Client: The target is a nucleotidyltransferase domain-containing protein from Neptuniibacter: MTNQQLAKQLGINTATLLDLQQILSTHLSSKNIVNAFGSRSRGNAKKFSDLDLCITGDSLSYTQLAKIKEELSESDIPIFVEVTQETDLSDSFKQAIKEDFINIPF

The starting antibody Fv is: VH: QVQLKESGPGLVAPSQSLSITCTVSGFSLTSYLVNWIRQPPGKGLEWLGMILPRGKTIYNSALKSRLSITKDNSKSQVFLKMNSLQTDDTARYYCAREYEGINYITYLDYWGQGTLVTVSA VL: DIQMTQTTSSLSASLGDRVTISCRASHDIDKFLNWYQQKPDGTLKLLIYYASNLHSGVPSRFSGSGSGTDYSLTISNLEQEDVATYFCQQSYDYRLTFGGGTKLEIK

Co-folded model of the target and the binder:
């Protein structure tokens, strides 16, 4: 899937997707996978809906995750980006969101 | 019934700051976006910025360094502040509610009457 | 930023006429285009959203069309109350922009 196709699927512009990918690549390794879920992945989002992300693979410390959230919050990305990691989630919640996953390469 | 009403200073000297209040009724600021738009006399509409329900702001890129939009949800008020006024900031200033539907469709469905601000020595 | 152009700034027509107002975007805006009416007293109201959808309470003599970069508003059977300035506005981008407006007068 191209970045143009991915941005359209998530209902964000390509510049926003590139900014997001740059922040993720700065803080994550090749052992991590990032997936979008929620309304933007299900196709029932509104223009300003949050972008919900789940980080899988190697777990991040509280400090590492806080830095990602801070950089997203301080960026020019015009919507709220909510970040969770899989290891912090209940089994039932993980199961509920996995069906929605859309991979975001970085 | 949805209403928006702007209240501003009328006359402001150059280099001073502008403060305008948009008072809303019939809807919650936690559920709808509010936009600010201005119109200089005899000219078109210029979008200034918006505030999202959760408080994030987006500004006209040319004016961003001079603008601040804030709100008080409990008072149903949205505030516009613009610094370093010049005579070409003379305009009628409007607030408008933005409806947000599915499939990314949005539009400004309710507008205030506008308040005239004159920047003059 | 996406620029919106209404090349006709002023238009004069007779009662009962059909008039068309054009709007062009600098980028493809995928029908995320709204039309607003501003009466002479300065009041604004939404007419058309998403290029062609008539907003509730707007007379059916108003219609919108277009795609890509080119859009138009058509007023059929022009009435005296239609004296106003008409603005297009794109909602494709997070930052909104308006056309320069087209002032409609009855001769």
């Amino acid at each position: 899937m191209t970045n143009q196709q991915l941005a359209k699927q998530l209902g964000i512009n390509t510049a926003t997707l590139l900014d997001l990918q740059q922040i993720l690549s700065t803080h994550l390794s090749s052992k991590n996978i990032v997936n979008a879920f929620g309304s933007r992945s299900r196709g029932n989002a509104k223009k300003f809906s949050d972008l919900d992300l789940c980080i899988t693979g190697d777990s991040l410390s509280y400090t590492q995750l806080a830095k990602i959230k801070e950089e997203l919050s301080e960026s020019d990305i015009p919507i709220f980006v909510e970040v969770t990691q899989e290891t912090d989630l209940s089994d039932s919640f993980k199961q509920a969101i996995k069906e929605d996953f859309i991979n975001i390469p970085f | 019934q949805v209403q928006l009403k702007e209240s501003g200073p009328g006359l402001v000297a150059p280099s001073q700051s502008l403060s305008i209040t948009c008072t809303v009724s019939g809807f919650s600021l936690t559920s709808y976006l509010v936009n600010w738009i201005r119109q200089p006399p005899g000219k078109g509409l210029e979008w200034l910025g918006m505030i999202l329900p959760r408080g994030k702001t987006i500004y006209n890129s040319a004016l961003k360094s001079r603008l601040s939009i804030t709100k008080d949800n409990s008072k149903s008020q949205v505030f516009l502040k613009m610094n370093s006024l010049q005579t070409d900031d003379t305009a009628r200033y409007y607030c408008a509610r933005e409806y947000e539907g599915i499939n990314y469709i949005t539009y400004l469905d309710y507008w205030g009457q506008g308040t005239l601000v004159t920047v003059s020595a | 930023d996406i620029q919106m152009t209404q090349t006709t700034s002023s238009l004069s027509a007779s009662l009962g006429d059909r008039v068309t107002i054009s709007c062009r975007a600098s980028h493809d805006i995928d029908k995320f285009l709204n039309w607003y009416q501003q009466k002479p007293d300065g009041t604004l109201k939404l007419l058309i959203y998403y290029a062609s959808n008539l907003h509730s309470g707007v007379p059916s003599r108003f219609s919108g069309s277009g795609s890509g970069t080119d859009y138009s508003l058509t007023i059929s059977n022009l009435e005296q109350e239609d004296v106003a300035t008409y603005f297009c506005q794109q909602s494709y981008d997070y930052r909104l922009t308006f056309g320069g407006g087209t002032k409609l007068e009855i001769k």

Consultant: Every structure and binding outcome discussed here is a computational prediction, not a measurement.

Client: Numbering each chain sequentially, how should heavy p.Tyr104Val + heavy p.Thr106Ser + light p.Tyr94Pro rank against the start?

Consultant: Below it in the predictions, so the start remains the parent, the design we build on. Light Pro94 keeps target Phe48 and Pro78 but loses the tyrosine's contacts with Lys47 and Ile79. Heavy Val104 and Ser106 add hydrogen bonds to target Ala45 and Lys47 respectively, apparently without making up the difference.

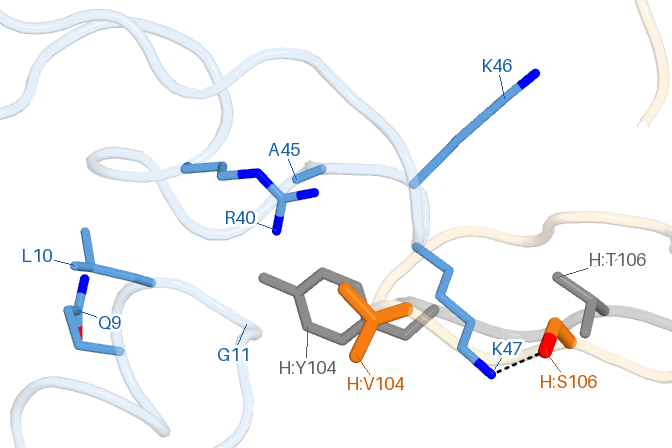
Heavy p.Tyr104Val + heavy p.Thr106Ser near target Ala45 and Lys47, with old side chains gray, new ones orange and target residues blue. In every panel, a dashed line is a polar contact in that particular model; the text goes by what most predictions agree on, which may be fewer bonds.

Client: What does heavy p.Glu98Leu + heavy p.Tyr104Leu + light p.Lys31Asn do to binding?

Consultant: It strengthens predicted binding, and this candidate becomes the parent. Heavy Glu98 only grazes target Phe48, whereas leucine rests against it, plausibly a better neighbour for an aromatic ring than a carboxylate. Heavy Leu104 gives up target Lys46 but gains a backbone hydrogen bond with Ala45. Light 31 makes no lasting contact either way.

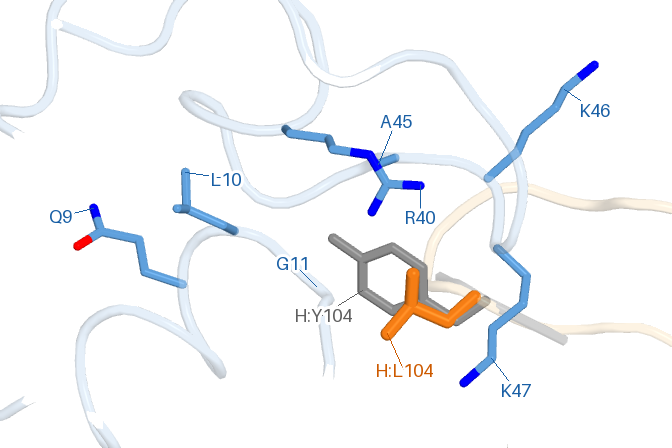
Heavy p.Tyr104Leu beside target Gly11, Ala45 and Lys47.

Client: Does heavy p.Arg54Tyr + heavy p.Ile102Val + heavy p.Thr106Asp enhance binding?

Consultant: No, it greatly reduces predicted binding. Heavy Arg54 forms salt bridges with target Asp50 and Glu82 and leans on Phe80; tyrosine keeps none of these. Heavy Asp106 gains a salt bridge to target Lys47, seemingly too little compensation, while heavy 102 is peripheral.

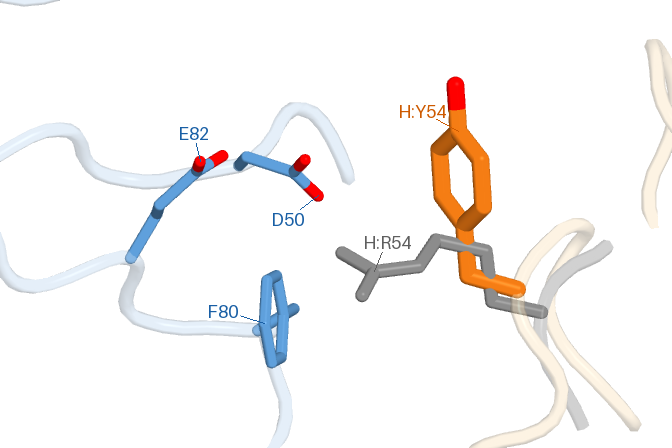
Heavy p.Arg54Tyr near target Asp50, Phe80 and Glu82.

Client: Is heavy p.Lys56Met + light p.Ser91Thr an upgrade?

Consultant: No, a predicted downgrade. Heavy Met56 still lies along target Pro78, Ile79 and Phe80, but cannot donate lysine's hydrogen bond to the Ile77 backbone. That loss may outweigh the new bond from the light Thr91 backbone to target Lys47.

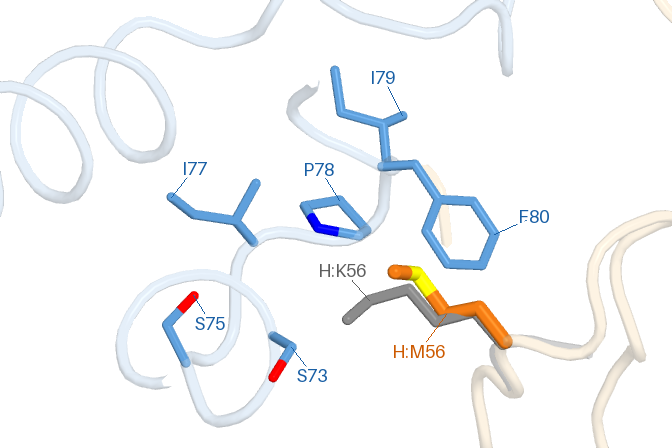
Heavy p.Lys56Met beside target Ile77 through Phe80.

Client: Where does heavy p.Leu98Glu + heavy p.Leu104Phe rank against the parent?

Consultant: Below it, as modelled. Restoring heavy Glu98 gives up packing against target Phe48, and heavy Ile58 loses that ring too. Heavy Phe104 reaches target Lys46 but drops the backbone bond with Ala45. This supports the two leucines as a pair, without separating their contributions.

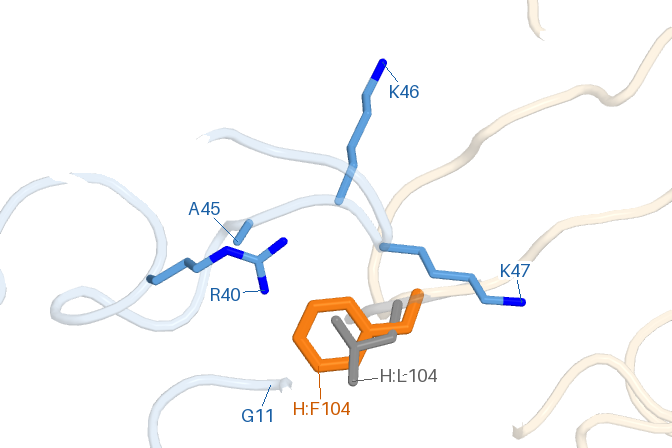
Heavy p.Leu104Phe near target Ala45, Lys46 and Lys47.

Client: What does heavy p.Leu33Phe + light p.Ser91Tyr + light p.Tyr94Asn do to binding?

Consultant: It sharply weakens predicted binding. Light Asn94 hydrogen-bonds to target Lys47 but lacks tyrosine's packing against Asn13 and Lys47. Heavy Phe33 still meets target Phe48, and light Tyr91 now meets Lys47. Meanwhile heavy Asn103 and Leu104 lose their backbone bonds to target Ala45, so the added bulk may displace their loop.

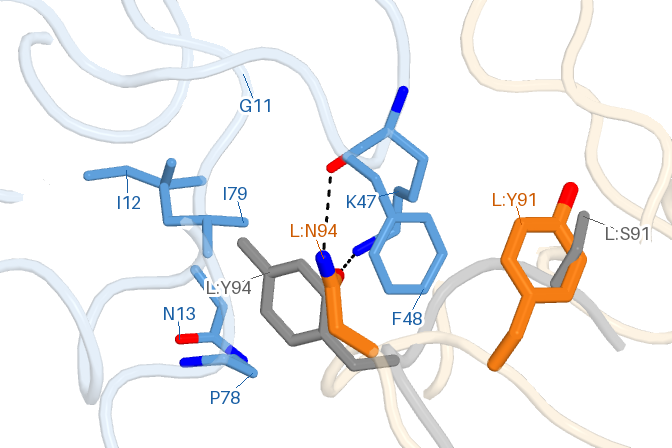
Light p.Tyr94Asn + light p.Ser91Tyr near target Asn13, Lys47 and Phe48.

Client: Does heavy p.Leu33Pro + heavy p.Leu98Glu + heavy p.Leu104Phe enhance binding?

Consultant: No, it is expected to reduce binding. Heavy Pro33 keeps contact with target Phe48, but replacing the heavy leucines at 98 and 104 again costs packing against that ring and the backbone bond to target Ala45. Proline does not rescue that pair of changes.

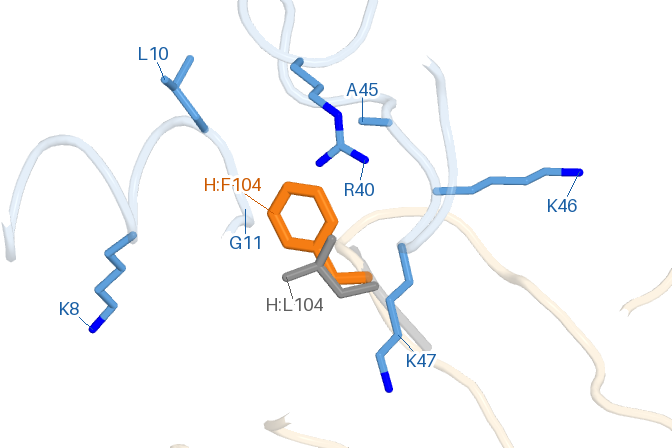
Heavy p.Leu104Phe beside target Gly11, Ala45 and Lys46.

Client: Is heavy p.Lys56Leu + heavy p.Asn103Tyr + heavy p.Leu104Phe an upgrade?

Consultant: No, a large computed downgrade. Heavy Leu56 retains the packing but not the hydrogen bond to target Ile77, and heavy 103 and 104 both lose their backbone bonds to target Ala45. Nonpolar contact seems a poor substitute for these bonds taken together.

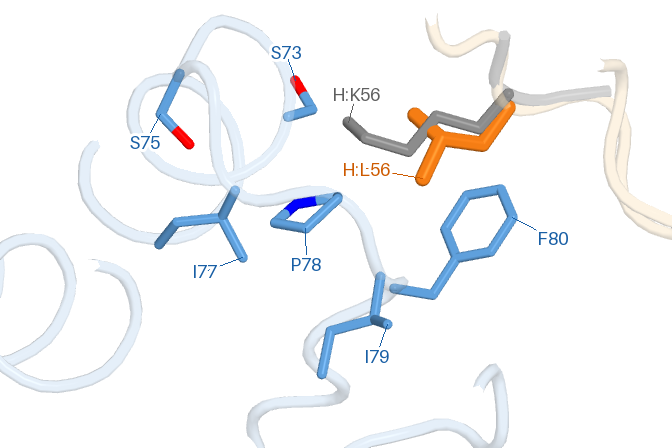
Heavy p.Lys56Leu alongside target Ile77 through Phe80.

Client: How should heavy p.Arg54Val + light p.Ser91Trp be ranked?

Consultant: Below the parent, by prediction. Short, uncharged heavy Val54 cannot pair with target Asp50 and Glu82, and only brushes Phe80. Light Trp91 gains a backbone bond to target Lys47, but the heavy chain's bonds to target Ala45 disappear.

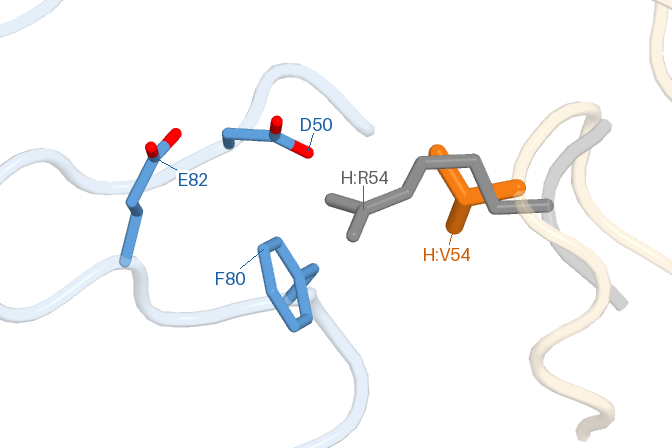
Heavy p.Arg54Val near target Asp50, Phe80 and Glu82.

Client: What does heavy p.Arg54Ile + heavy p.Asn103Thr + light p.Tyr92Gln do to binding?

Consultant: Nothing notable; predicted binding holds steady, and the parent stays. Heavy Ile54 loses the salt bridges yet, unlike tyrosine or valine, stays against target Phe80. Heavy Thr103 loses target Ala45, while light Gln92 preserves the backbone bond to target Lys47. The retained packing and a new salt bridge from heavy Lys64 to target Asp76 may offset the losses.

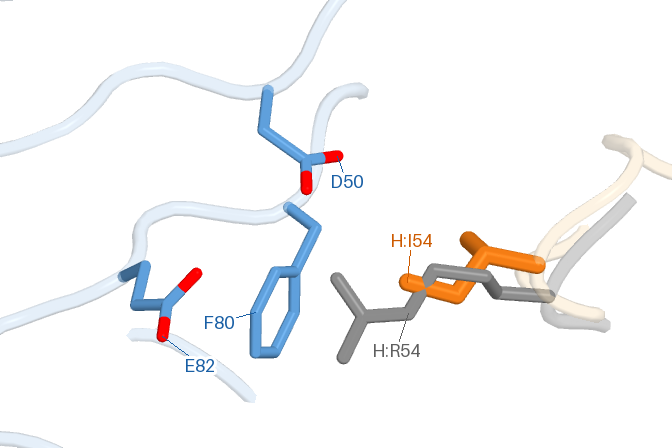
Heavy p.Arg54Ile beside target Asp50, Phe80 and Glu82.

Client: Does heavy p.Leu33Trp + heavy p.Lys56Ser + light p.Tyr94Lys enhance binding?

Consultant: No, predicted binding falls steeply. The complex is too uncertain for new contacts to be read. In the parent, heavy Leu33 and light Tyr94 both touch target Phe48, and heavy Lys56 bonds to target Ile77, so several supports may fail at once.

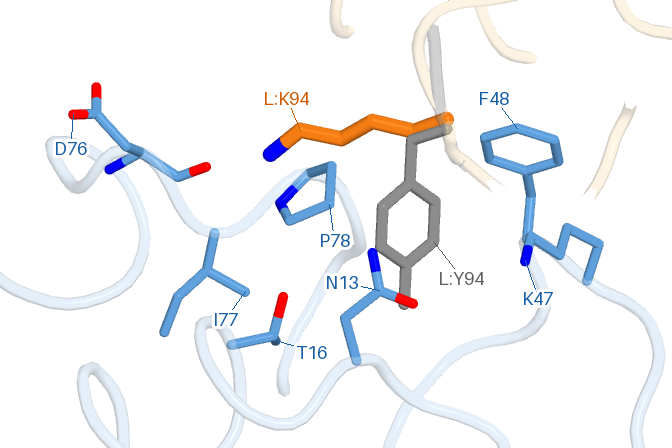
Light p.Tyr94Lys overlaid on the parent's pose, near target Asn13, Lys47 and Phe48.

Client: Is heavy p.Arg54Val + heavy p.Leu98Trp + light p.Asp93Leu an upgrade?

Consultant: No, a severe predicted downgrade, with no reliable placement on the target. The new side chains cannot reproduce heavy Arg54's salt bridges or light Asp93's hydrogen bond to target Asn13. Tryptophan might also crowd target Phe48, though that is conjecture.

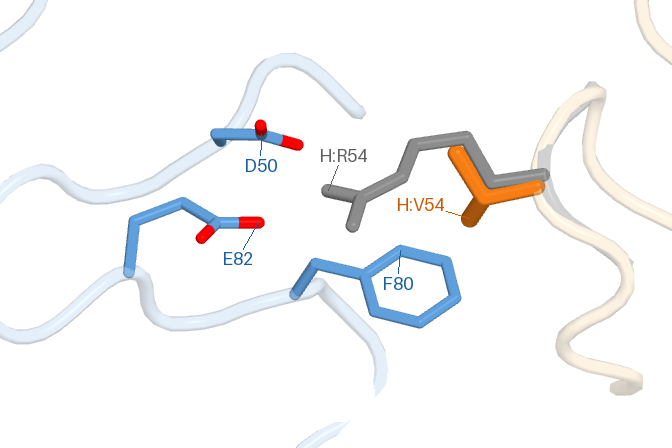
Heavy p.Arg54Val overlaid on the parent's pose, near target Asp50, Phe80 and Glu82.

Client: Where does heavy p.Lys56Met + heavy p.Glu100Tyr rank?

Consultant: Far below the parent in the predictions, which settle on no trustworthy arrangement. The parent's heavy Glu100 lies against target Lys46 and Phe48 and hydrogen-bonds to the Phe48 backbone. Replacing it may compound the loss of heavy Lys56's hydrogen bond.

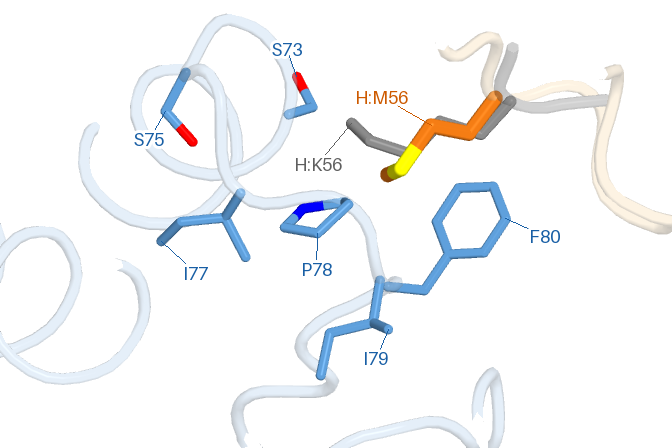
Heavy p.Lys56Met with target Ser73, Ser75 and Ile77.

Client: What does heavy p.Ile58Tyr + heavy p.Glu100Leu + light p.Tyr94Val do to binding?

Consultant: It greatly weakens modelled binding. All three original residues touch target Phe48, so that ring's surroundings are probably disrupted. The new geometry is too doubtful to single out any one change.

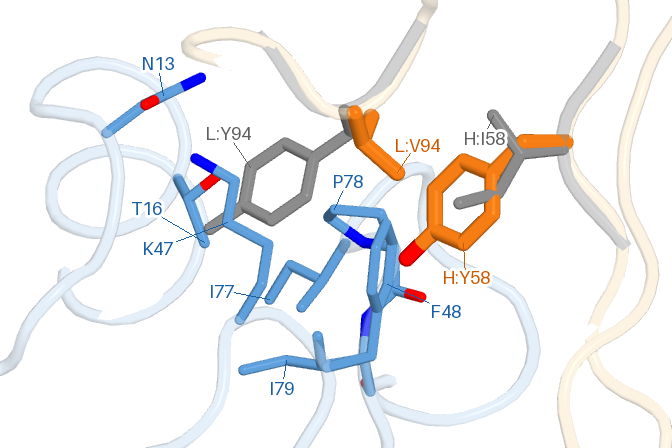
Light p.Tyr94Val + heavy p.Ile58Tyr overlaid on the parent's pose, near target Lys47, Phe48 and Pro78.

Client: Does heavy p.Ile58Val + heavy p.Ile105Asn + heavy p.Thr106Tyr enhance binding?

Consultant: Yes, it enhances predicted binding and becomes the parent. Heavy Tyr106 spans target Lys47 and Phe48, where threonine reaches only Lys47; the broader ring plausibly covers this loop better. Heavy Val58 keeps target Pro78 but releases Phe48, and heavy 105 stays out of contact. Heavy Lys64 gains the salt bridge to target Asp76. The backbone bonds to target Ala45 vanish, so they appear dispensable.

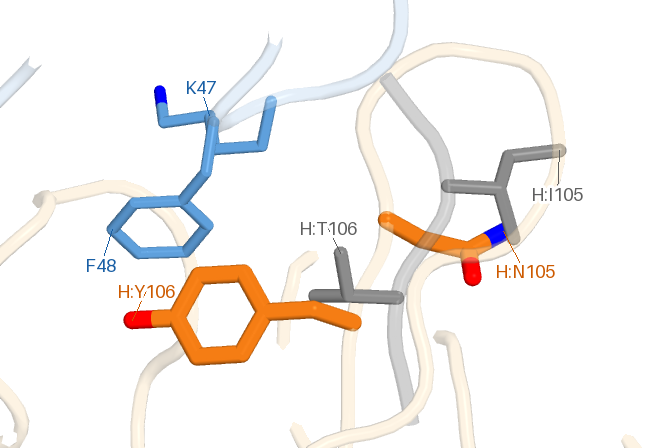
Heavy p.Thr106Tyr + heavy p.Ile105Asn with target Lys47 and Phe48.

Client: Is heavy p.Leu52Tyr + heavy p.Gly101Lys an upgrade?

Consultant: No, a large predicted downgrade, which the contacts do not explain. Heavy Tyr52 keeps target Phe48 and adds Phe80 and a bond to the Pro78 backbone. Heavy 101 only skims target Lys46 either way; lysine might repel it, or the loop may need glycine's flexibility.

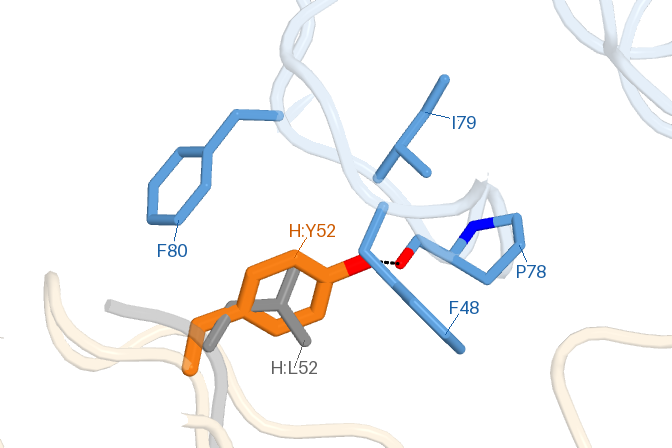
Heavy p.Leu52Tyr near target Phe48, Pro78 and Phe80.

Client: How should heavy p.Pro53Asp + heavy p.Asn103Asp be ranked?

Consultant: Above the parent in the predictions, so both changes carry forward. Neither position holds a stable target contact before or after, suggesting an indirect effect, perhaps through loop shape or charge. Nearby, heavy Leu52 gains contact with target Ile79, and heavy Lys56 gains a hydrogen bond to the backbone of target Leu72.

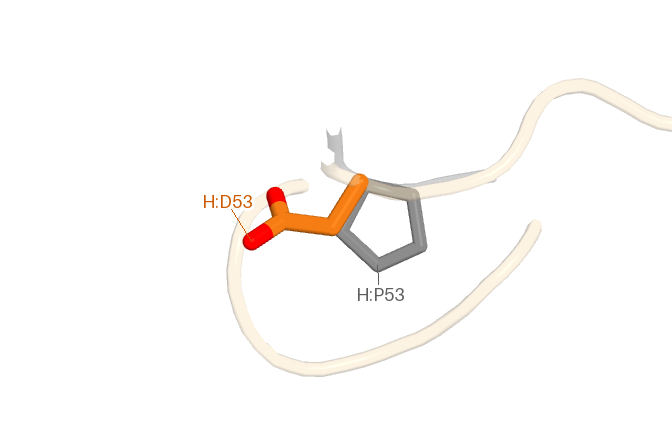
Heavy p.Pro53Asp, with no target residue close enough to be drawn.

Client: What does heavy p.Lys56Leu + heavy p.Tyr106Ser do to binding?

Consultant: It weakens predicted binding drastically. In this parent, heavy Lys56 hydrogen-bonds to the backbones of target Leu72, Ser73, Ser75 and Ile77; leucine offers only packing against Pro78 and Ile79. Heavy Ser106 loses target Phe48 and hardly reaches Lys47. Both losses probably contribute.

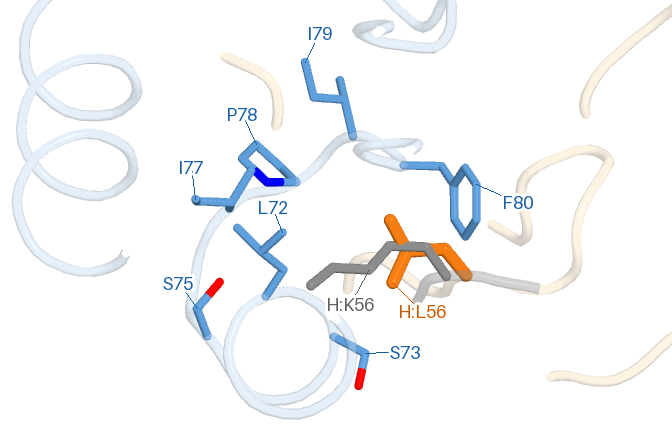
Heavy p.Lys56Leu near target Leu72, Ser73, Ser75 and Ile77.

Client: Which design comes out best overall?

Consultant: The candidate that adds the two aspartates, predicted to bind far better than the start, with a confidently modelled interface. It carries heavy p.Pro53Asp + p.Ile58Val + p.Glu98Leu + p.Asn103Asp + p.Tyr104Leu + p.Ile105Asn + p.Thr106Tyr, together with light p.Lys31Asn.

Its sequence is: VH: QVQLKESGPGLVAPSQSLSITCTVSGFSLTSYLVNWIRQPPGKGLEWLGMILDRGKTVYNSALKSRLSITKDNSKSQVFLKMNSLQTDDTARYYCARLYEGIDLNYYLDYWGQGTLVTVSA VL: DIQMTQTTSSLSASLGDRVTISCRASHDIDNFLNWYQQKPDGTLKLLIYYASNLHSGVPSRFSGSGSGTDYSLTISNLEQEDVATYFCQQSYDYRLTFGGGTKLEIK

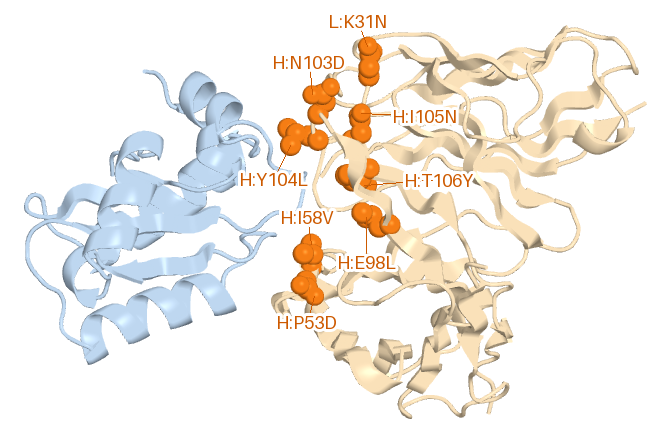
The whole final complex, with the target pale blue, the binder pale orange and side chains that differ from the start as orange spheres.

Client: What does this target want from a binder?

Consultant: The predictions favor a nonpolar enclosure for target Phe48: heavy Leu33, Met50, Leu52 and Leu98, with aromatic heavy Tyr106 and light Tyr94 also covering target Lys47. They favor leucine at heavy 104, against target Gly11 and Lys47, and a modest aliphatic residue at heavy 58, against target Pro78.

Around that core, they favor polar anchors: heavy Lys56 donating hydrogen bonds to the target backbone between Leu72 and Ile77, heavy Glu100 bonding to the target Phe48 backbone, and heavy Lys64 pairing with target Asp76. Heavy Arg54 suits target Asp50, Glu82 and Phe80, although isoleucine is tolerated in one combination.

They disfavor candidates that replace heavy Lys56, heavy Glu100 or light Tyr94, restore the acid at heavy 98, or put larger aromatics at heavy 33, 52, 58 or 98. Because the changes come in groups, each preference is an inference, and extra contacts alone do not guarantee better predicted binding.